# Reading the interface between a minibinder and a glutathione S-transferase

The starting design was a helical minibinder of 74 residues, modelled against a glutathione S-transferase family protein from an Alphaproteobacteria bacterium. Nothing was measured experimentally: all structures and binding effects were computed.

Target sequence: MIMMMLIARQRGTMMARHDNQRDERTAMELYTAGTGNGQRAAIAVNECGVACTMHVLNLAQGDQRKPDYLKINPTARIPTLIDPDGPGGQKLTLIQSWAILYYLAEKTGKLIPSDPAARARTYQWLGEAASDMAPTAQNIFFLGNRMPEKVPQSAIKFYEDRLVTQFRAADDQLARTPYLTGSEISIADLGLYPIYAGRKALIDGAGLSHVTAWGDRVGARPGVQKGMKLES

Starting binder sequence: SFRAKVLKAIEEFLEEYGNFEFAKKLAEKKLKKLKKSGSSSDDEQFVQNIIKQIDNLDDLDEVSESILLKALRN

In silico complex, binder last:
Amino acid sequence: MIMMMLIARQRGTMMARHDNQRDERTAMELYTAGTGNGQRAAIAVNECGVACTMHVLNLAQGDQRKPDYLKINPTARIPTLIDPDGPGGQKLTLIQSWAILYYLAEKTGKLIPSDPAARARTYQWLGEAASDMAPTAQNIFFLGNRMPEKVPQSAIKFYEDRLVTQFRAADDQLARTPYLTGSEISIADLGLYPIYAGRKALIDGAGLSHVTAWGDRVGARPGVQKGMKLES
Amino acid sequence: SFRAKVLKAIEEFLEEYGNFEFAKKLAEKKLKKLKKSGSSSDDEQFVQNIIKQIDNLDDLDEVSESILLKALRN
């Protein structure tokens, strides 16, 4: 009885809000760009299904360094999430793509397993992705693209081999489960995916067939595809 | 034109070497020659904008050279 009354009132409230511009202004805002970190946050927005205005910055033109953006994120980096209805009903401005991913999943109750062991494994894989795999991939980019002098090819290969070794651990897990933490997709998979996609040729070329199959599964999701195609 | 020649040289350099800092050094060398010759301020600004775009992308993980090339063509 009470549940049916609550559902009816909730439906009535939703219909009254559909034409209200104020509902659009209470939507979250994401400031992002087509980098791996920006894509991770956009994927999180899409896969958690939150109402969000997407602001795609032109990084080459320095949009991240303009005064209006620096007031939002003084580090001059993307992504940045603004949730107007954060914890305690307070506005939250949140930086770090990994934190944004976790925050949105927790807020919506999606993409984090409720089982305590599976939940712990989700955090384990997020830690592996954020603290080990992401910095390794970044060093391949820096050595290959941003050093002021030529580096030996062996220095680049060292980090490439390191990244492949890190993905071999994921391949071993994905030989047993379709996703990192089991039968269902989680924020661990969504967090890691942009790192895989950014180094797809290297990782597929290493013969990590379970990672490749997993990358095809995750990459086929509409929310992932939309988040990977950010243009300013 | 001068601008087309500069853009082509930078694009060819990036395609061959893939290194943003080397491309920036090439643009800086061209800028130094322009300032020494007293060339137009528009040509100097064009080359300065190339350097600025490369610098604006220097802190990005996984940024491909295609993103830089697309930006240079705007």
């Amino acid at each position: 009885m009470i549940m049916m009354m609550l559902i009816a009132r909730q439906r009535g409230t939703m219909m009254a809000r559909h034409d209200n511009q104020r509902d659009e202004r209470t939507a979250m805002e994401l400031y992002t760009a087509g980098t791996g970190n920006g894509q991770r946050a956009a994927i999180a927005v899409n896969e958690c299904g939150v109402a969000c205005t997407m602001h795609v910055l032109n990084l080459a033109q320095g949009d991240q360094r303009k005064p209006d953006y620096l007031k939002i994120n003084p580090t001059a980096r993307i992504p940045t999430l603004i949730d107007p209805d954060g914890p305690g009903g307070q506005k939250l401005t949140l930086i770090q793509s990994w934190a944004i991913l976790y925050y949105l999943a927790e807020k919506t109750g999606k993409l984090i397993p409720s089982d305590p062991a599976a939940r712990a494994r989700t955090y384990q894989w997020l830690g592996e992705a954020a603290s080990d795999m992401a910095p390794t991939a970044q060093n391949i980019f820096f050595l290959g693209n941003r050093m002021p002098e030529k580096v030996p090819q062996s220095a680049i290969k060292f980090y490439e081999d390191r990244l492949v070794t890190q993905f071999r651990a994921a391949d071993d897990q994905l030989a047993r489960t379709p996703y990192l933490t089991g039968s269902e997709i989680s924020i661990a998979d969504l967090g890691l995916y942009p790192i895989y996609a950014g180094r797809k040729a290297l990782i597929d070329g290493a013969g990590l067939s379970h990672v490749t199959a997993w990358g095809d599964r995750v990459g086929a999701r509409p929310g992932v595809q939309k988040g990977m195609k950010l243009e300013s | 034109s001068f601008r087309a020649k500069v853009l082509k040289a930078i694009e060819e350099f990036l395609e061959e070497y893939g290194n943003f800092e080397f491309a920036k050094k090439l643009a800086e060398k061209k800028l130094k020659k322009l300032k020494k010759s007293g060339s137009s301020s528009d040509d100097e600004q064009f080359v300065q904008n190339i350097i600025k775009q490369i610098d604006n992308l220097d802190d990005l993980d996984e940024v491909s050279e295609s993103i830089l090339l697309k930006a240079l063509r705007n």

The binder sat on two main patches. Its residues from Gly18 to Lys25 lay along target Asn145 to Lys150, with a salt bridge between binder Glu21 and target Arg146. Its third helix and the following loop met target Leu59 and Ala60, while binder Asp58 and Asp59 paired with target Arg65 and Arg77, respectively. Each variant was made from, and compared with, the best design so far, called the working design.

## 1. D59P, L60A, I67Q and N74K

The D59P, L60A, I67Q and N74K variant showed greatly improved predicted binding and became the working design. Binder Pro59 packed against target Phe142 and Arg146, while binder Asp61 took over the salt bridge to target Arg77. Binder residue 60 exchanged packing on target Leu59 for backbone hydrogen bonds to target Arg77 and Gln138. Binder Gln67 bonded to the backbone of target Gly34, and binder Lys74 only grazed the target. The loop probably fitted better, although no single mutation could be credited.

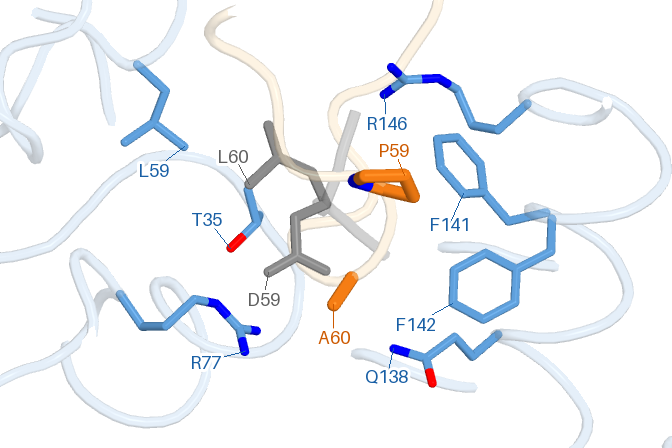
L60A and D59P near target Arg77, Gln138, Phe142 and Arg146, with old side chains gray, new ones orange and target residues blue. These views use one predicted model apiece and draw its polar contacts as dashes; the text follows the consensus of the predictions, so the two can differ.

## 2. F22L and A60D

The modelled interaction of the F22L and A60D variant lost strength against the working design, and the variant was dropped. Binder Leu22 packed on target Glu149 and Lys150 as phenylalanine had. Binder Asp60 replaced a backbone hydrogen bond to target Arg77 with a salt bridge and reached target Phe142. However, binder Leu57 and Pro59 both lost contacts, suggesting that aspartate disturbed the loop.

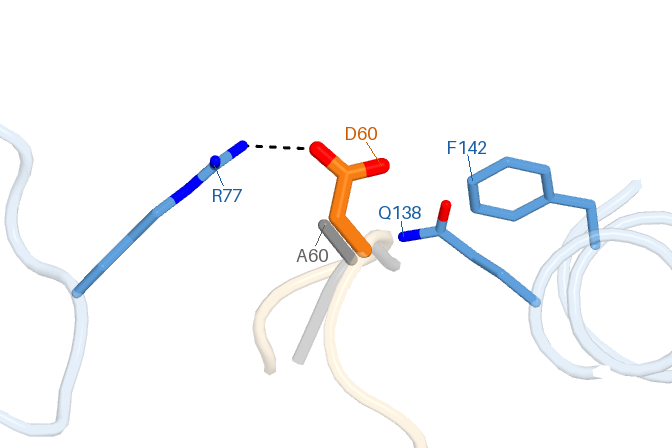
A60D beside target Arg77, Gln138 and Phe142.

## 3. F13H and E21M

Predicted binding under F13H and E21M was severely impaired, and neither was kept. Binder residue 13 made no stable target contact in either form. Binder Met21 still lay against target Arg146 and Pro148, but lost the salt bridge and the contact with target Met147. The missing charge was a plausible cause, though His13 might also have affected the binder's fold.

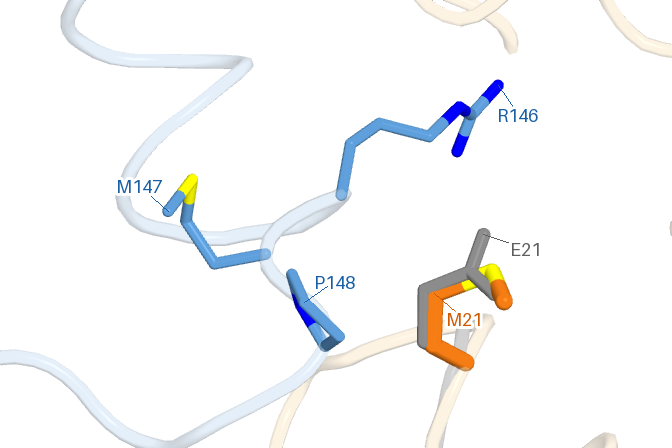
E21M beside target Arg146, Met147 and Pro148.

## 4. I54L, D61Y, A71L and K74L

For I54L, D61Y, A71L and K74L, the predicted outcome was a large loss of affinity, so the working design stood. The variant could not be placed reliably, leaving its contacts unknown. Binder Asp61 had formed a salt bridge with target Arg77, whereas the other three residues had only brushed the target. That made D61Y a reasonable but unproven suspect.

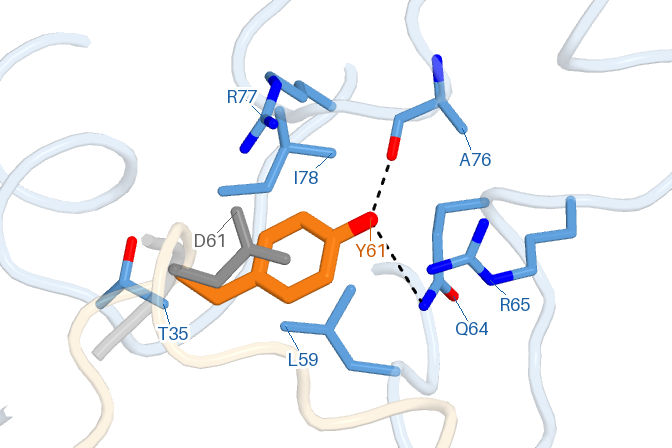
D61Y near target Leu59, Arg65 and Arg77.

## 5. F20L, Q53R, N56G and A60K

With F20L, Q53R, N56G and A60K, computed binding came out far weaker, and the variant was discarded. No trustworthy bound arrangement emerged. Binder Gln53 and Asn56 had hydrogen-bonded around target Ala60 and Gln61, and binder Phe20 had rested on target Arg146. Those contacts may have suffered, and binder Lys60 may have been repelled by target Arg77.

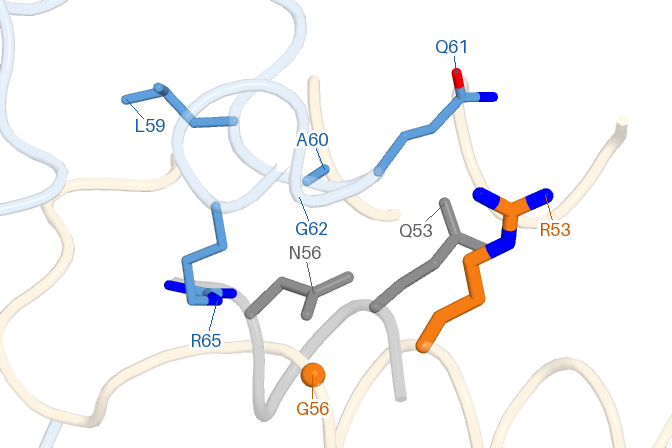
N56G and Q53R near target Ala60, Gln61, Gly62 and Arg65.

## 6. L57I and E62V

After L57I and E62V, the complex was expected to form much less readily, and both were rejected. Its geometry was too uncertain to interpret. Previously, binder Leu57 had packed against target Leu59 and Ala60, and binder Glu62 had hydrogen-bonded to target Gln138. Isoleucine's branching near the backbone or valine's lack of a polar group could have upset this arrangement.

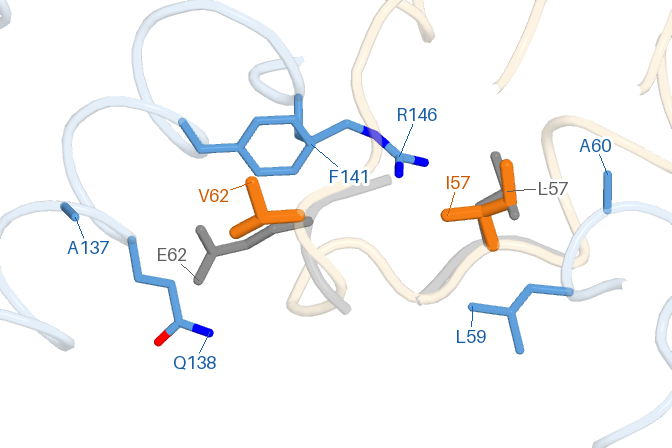
L57I and E62V near target Leu59, Ala60, Gln138 and Phe141.

## 7. F22L and A71S

The F22L and A71S variant showed improved predicted binding, and both mutations were carried forward. Binder Leu22 retained the packing on target Glu149 and Lys150. Binder Ala71 had scarcely reached the target, whereas serine hydrogen-bonded to target Gln61. That bond was a likely contributor, but F22L, also present in variant 2, was not tested alone.

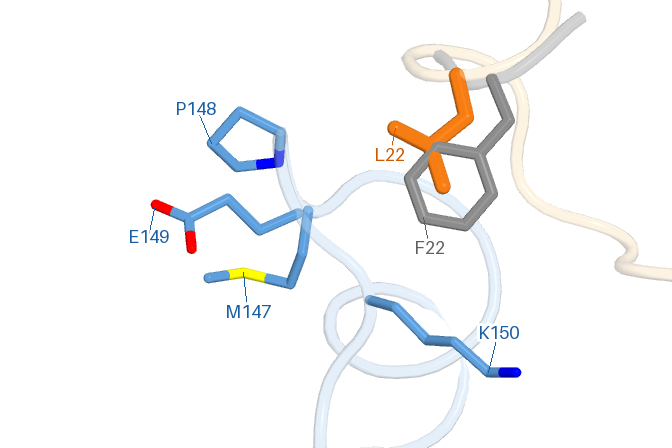
F22L beside target Pro148, Glu149 and Lys150.

## 8. G18S and F20L

The interaction made by the G18S and F20L variant lost predicted strength, leaving the working design unchanged. Both binder positions kept their backbone hydrogen bonds to target Asn145. Binder Leu20 still touched target Arg146 but no longer packed on Asn145, and binder Glu21 lost contact with target Pro148. These modest shifts did not clearly explain the result.

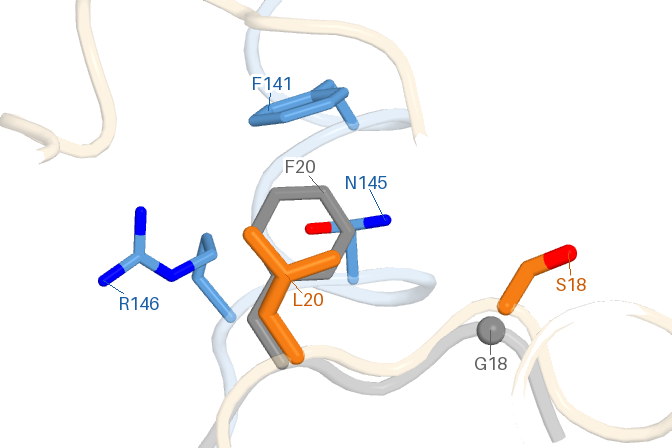
F20L and G18S near target Phe141, Asn145 and Arg146.

## 9. Y17E and E65P

Modelled binding under Y17E and E65P was improved, and both joined the working design. Binder Tyr17 had only skimmed target Gly144 and Lys150, whereas glutamate formed a salt bridge with that lysine. Binder residue 65 went from no stable contact to a glancing one with target Asn145. The new charge pair offered the simplest explanation, though proline's rigidity might also have helped.

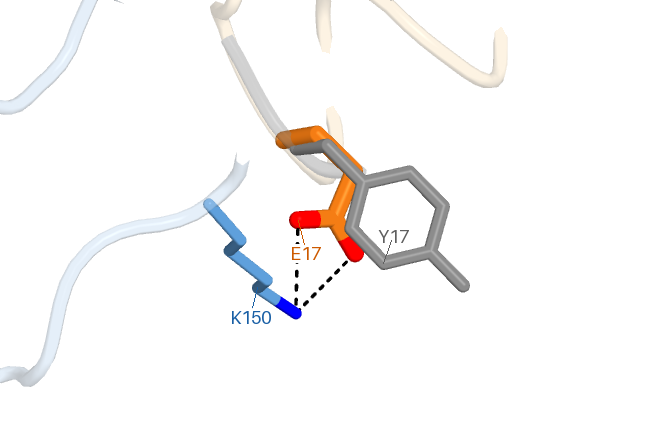
Y17E beside target Lys150.

## 10. K52V and N56G

For K52V and N56G, the prediction was a large loss of affinity, and neither was retained. Binder residue 52 had little contact to lose. Binder Asn56 had packed on target Ala60 and Gly62 and hydrogen-bonded to target Ala60, Gln64 and Arg65; glycine kept only the Arg65 bond. Binder Glu21 also lost its salt bridge, suggesting that loosening one patch affected the other.

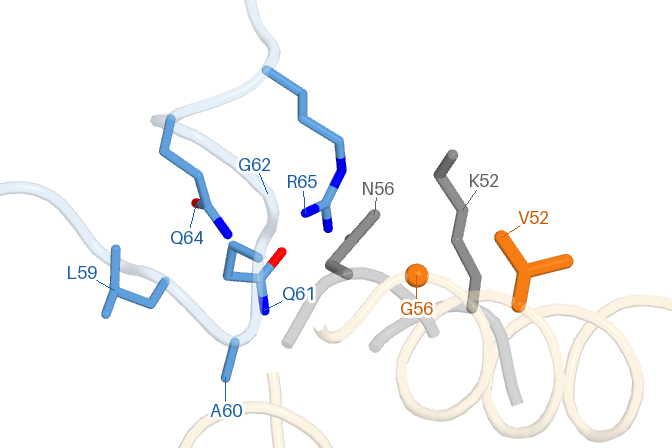
N56G and K52V near target Ala60, Gly62, Gln64 and Arg65.

## 11. N19W and V63W

With N19W and V63W, predicted binding came out much weaker, so the variant was set aside. Binder Trp19 kept a hydrogen bond to the backbone of target Met147 and spread over the neighbouring residues. Binder Trp63 extended its packing from target Leu59 to Asn58 and Ala60. Elsewhere, binder Gln53 lost its bond to target Gln61. The mostly expanded contacts did not explain the loss, although the bulky rings may have strained the fit.

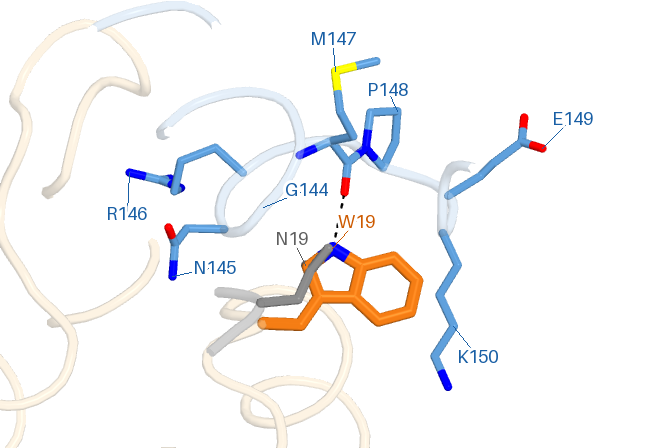
N19W beside target Asn145, Met147, Pro148 and Lys150.

## 12. Q53H and D58T

Once the binder carried Q53H and D58T, the complex was predicted to form far less readily, and the pair was dropped. There was no dependable pose to inspect. Binder Gln53 had hydrogen-bonded to target Gln61, a geometry that histidine might not reproduce. Binder Asp58 had lain loosely near target Arg65, Arg77 and Arg146, where its negative charge may have helped without a close salt bridge.

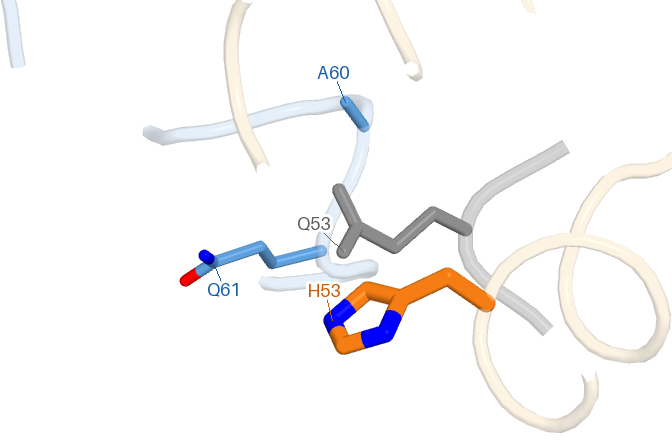
Q53H beside target Ala60 and Gln61.

## 13. E21A and D61S

The E21A and D61S variant showed reduced computed binding and was not adopted. Binder Ala21 kept only the packing on target Pro148, and binder Ser61 made only marginal contacts. The salt bridges to target Arg146 and Arg77 disappeared together, probably explaining the decline, but their separate costs remained unknown.

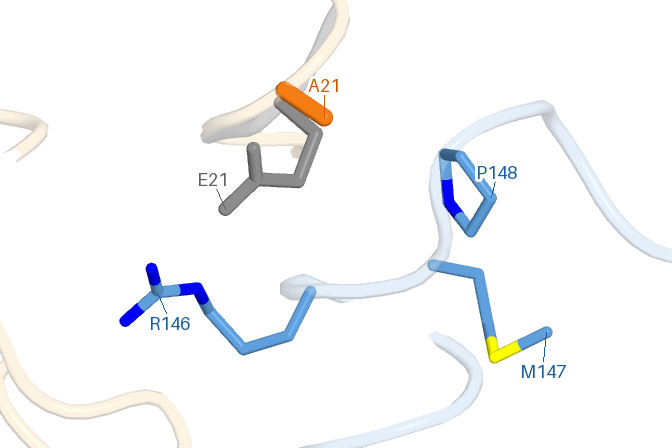
E21A beside target Arg146, Met147 and Pro148.

## 14. E21K and D58L

The modelled interaction of the E21K and D58L variant lost a great deal of strength, so the working design remained. Binder Lys21 still packed on target Arg146 and Met147, but put like charges where a salt bridge had been. Binder Leu58 gained a backbone hydrogen bond to target Arg146, while binder Pro59 lost its packing. Charge repulsion and a displaced loop were both plausible causes.

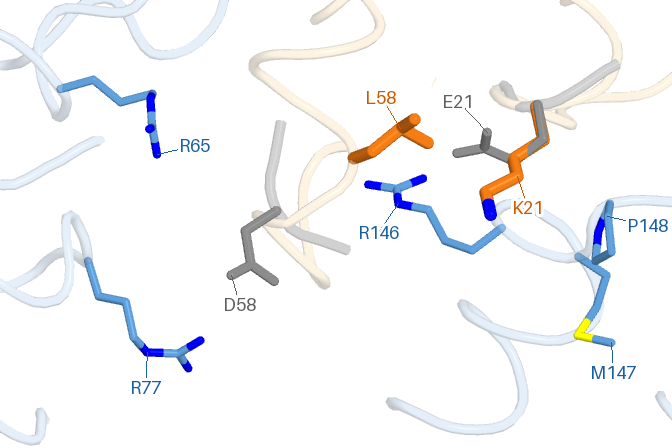
E21K and D58L near target Arg65, Arg77 and Arg146.

## 15. F20Y and E21D

Predicted binding under F20Y and E21D was impaired, and neither was carried forward. Binder Tyr20 kept the earlier contacts and added packing on target Phe141. Binder Asp21 preserved the salt bridge to target Arg146 but no longer reached target Met147 or Pro148. Length therefore seemed to matter alongside charge, although a cost from tyrosine could not be excluded.

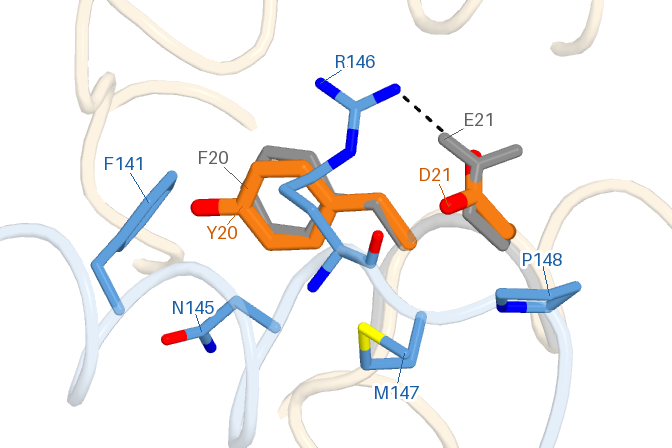
E21D and F20Y near target Phe141, Arg146, Met147 and Pro148.

## 16. E17L and A60L

For E17L and A60L, the predicted outcome was a loss of affinity, and the variant was rejected. Binder Leu17 packed against target Lys150 but could not form the salt bridge. Binder Leu60 kept the backbone bond to target Gln138 and added contacts with target Arg77 and Phe142. Either these failed to offset the lost charge pair, or the larger side chain carried its own cost.

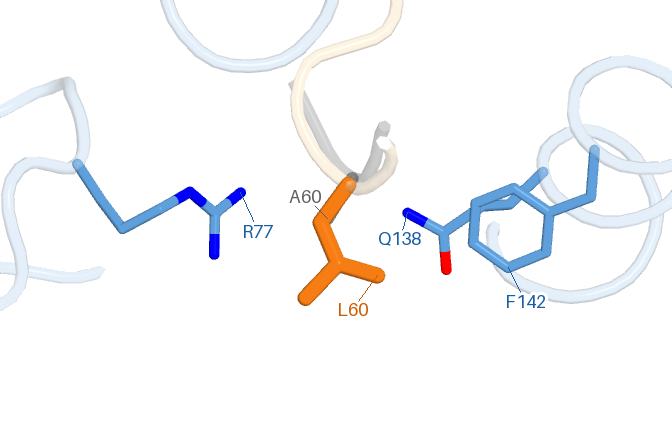
A60L beside target Arg77, Gln138 and Phe142.

## The final design and what this target wants

Variant 9 was the best overall. It carried Y17E, F22L, D59P, L60A, E65P, I67Q, A71S and N74K, had a confidently modelled interface, and was predicted to bind far better than the starting design.

Final binder sequence: SFRAKVLKAIEEFLEEEGNFELAKKLAEKKLKKLKKSGSSSDDEQFVQNIIKQIDNLDPADEVSPSQLLKSLRK

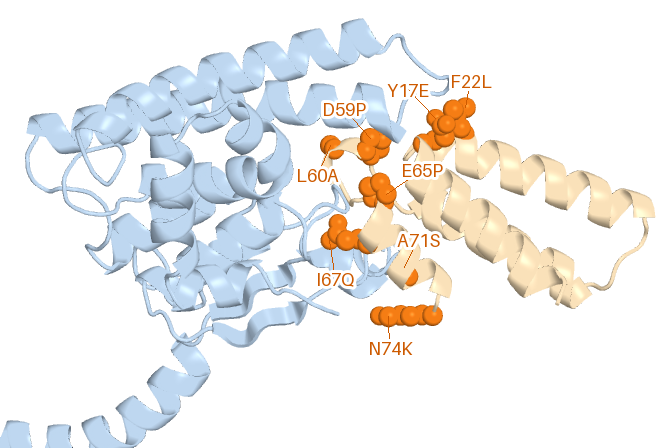
The final complex, with the target pale blue, the binder pale orange and side chains that differ from the start as orange spheres.

Because mutations always came in groups, preferences at single positions remained inferences. The predictions favored acidic side chains facing the target's basic ones: binder Glu17 at target Lys150, binder Glu21 at target Arg146, and binder Asp61 at target Arg77, with binder Asp58 near the arginines. At binder position 21, glutamate supplied both charge and reach, and every variant replacing it fared worse.

They also favored hydrogen-bonding side chains at binder Gln53, Asn56 and Ser71, around target Ala60 and Gln61, and at binder Gln67, beside target Gly34. Binder Gly18, Asn19 and Phe20 held the target's Asn145 to Met147 stretch largely through hydrogen bonds involving backbone atoms. In the binder's loop after helix 3, the preferred combination was nonpolar Leu57, Pro59 and Val63 for packing, a small Ala60, and Glu62 bonding to target Gln138.

The predictions argued against removing the interface acids, placing lysine near the target's arginines, trimming binder Asn56 to glycine, enlarging binder Ala60, or putting tryptophans at binder positions 19 and 63. They favored matched charges and well-placed hydrogen bonds over added bulk.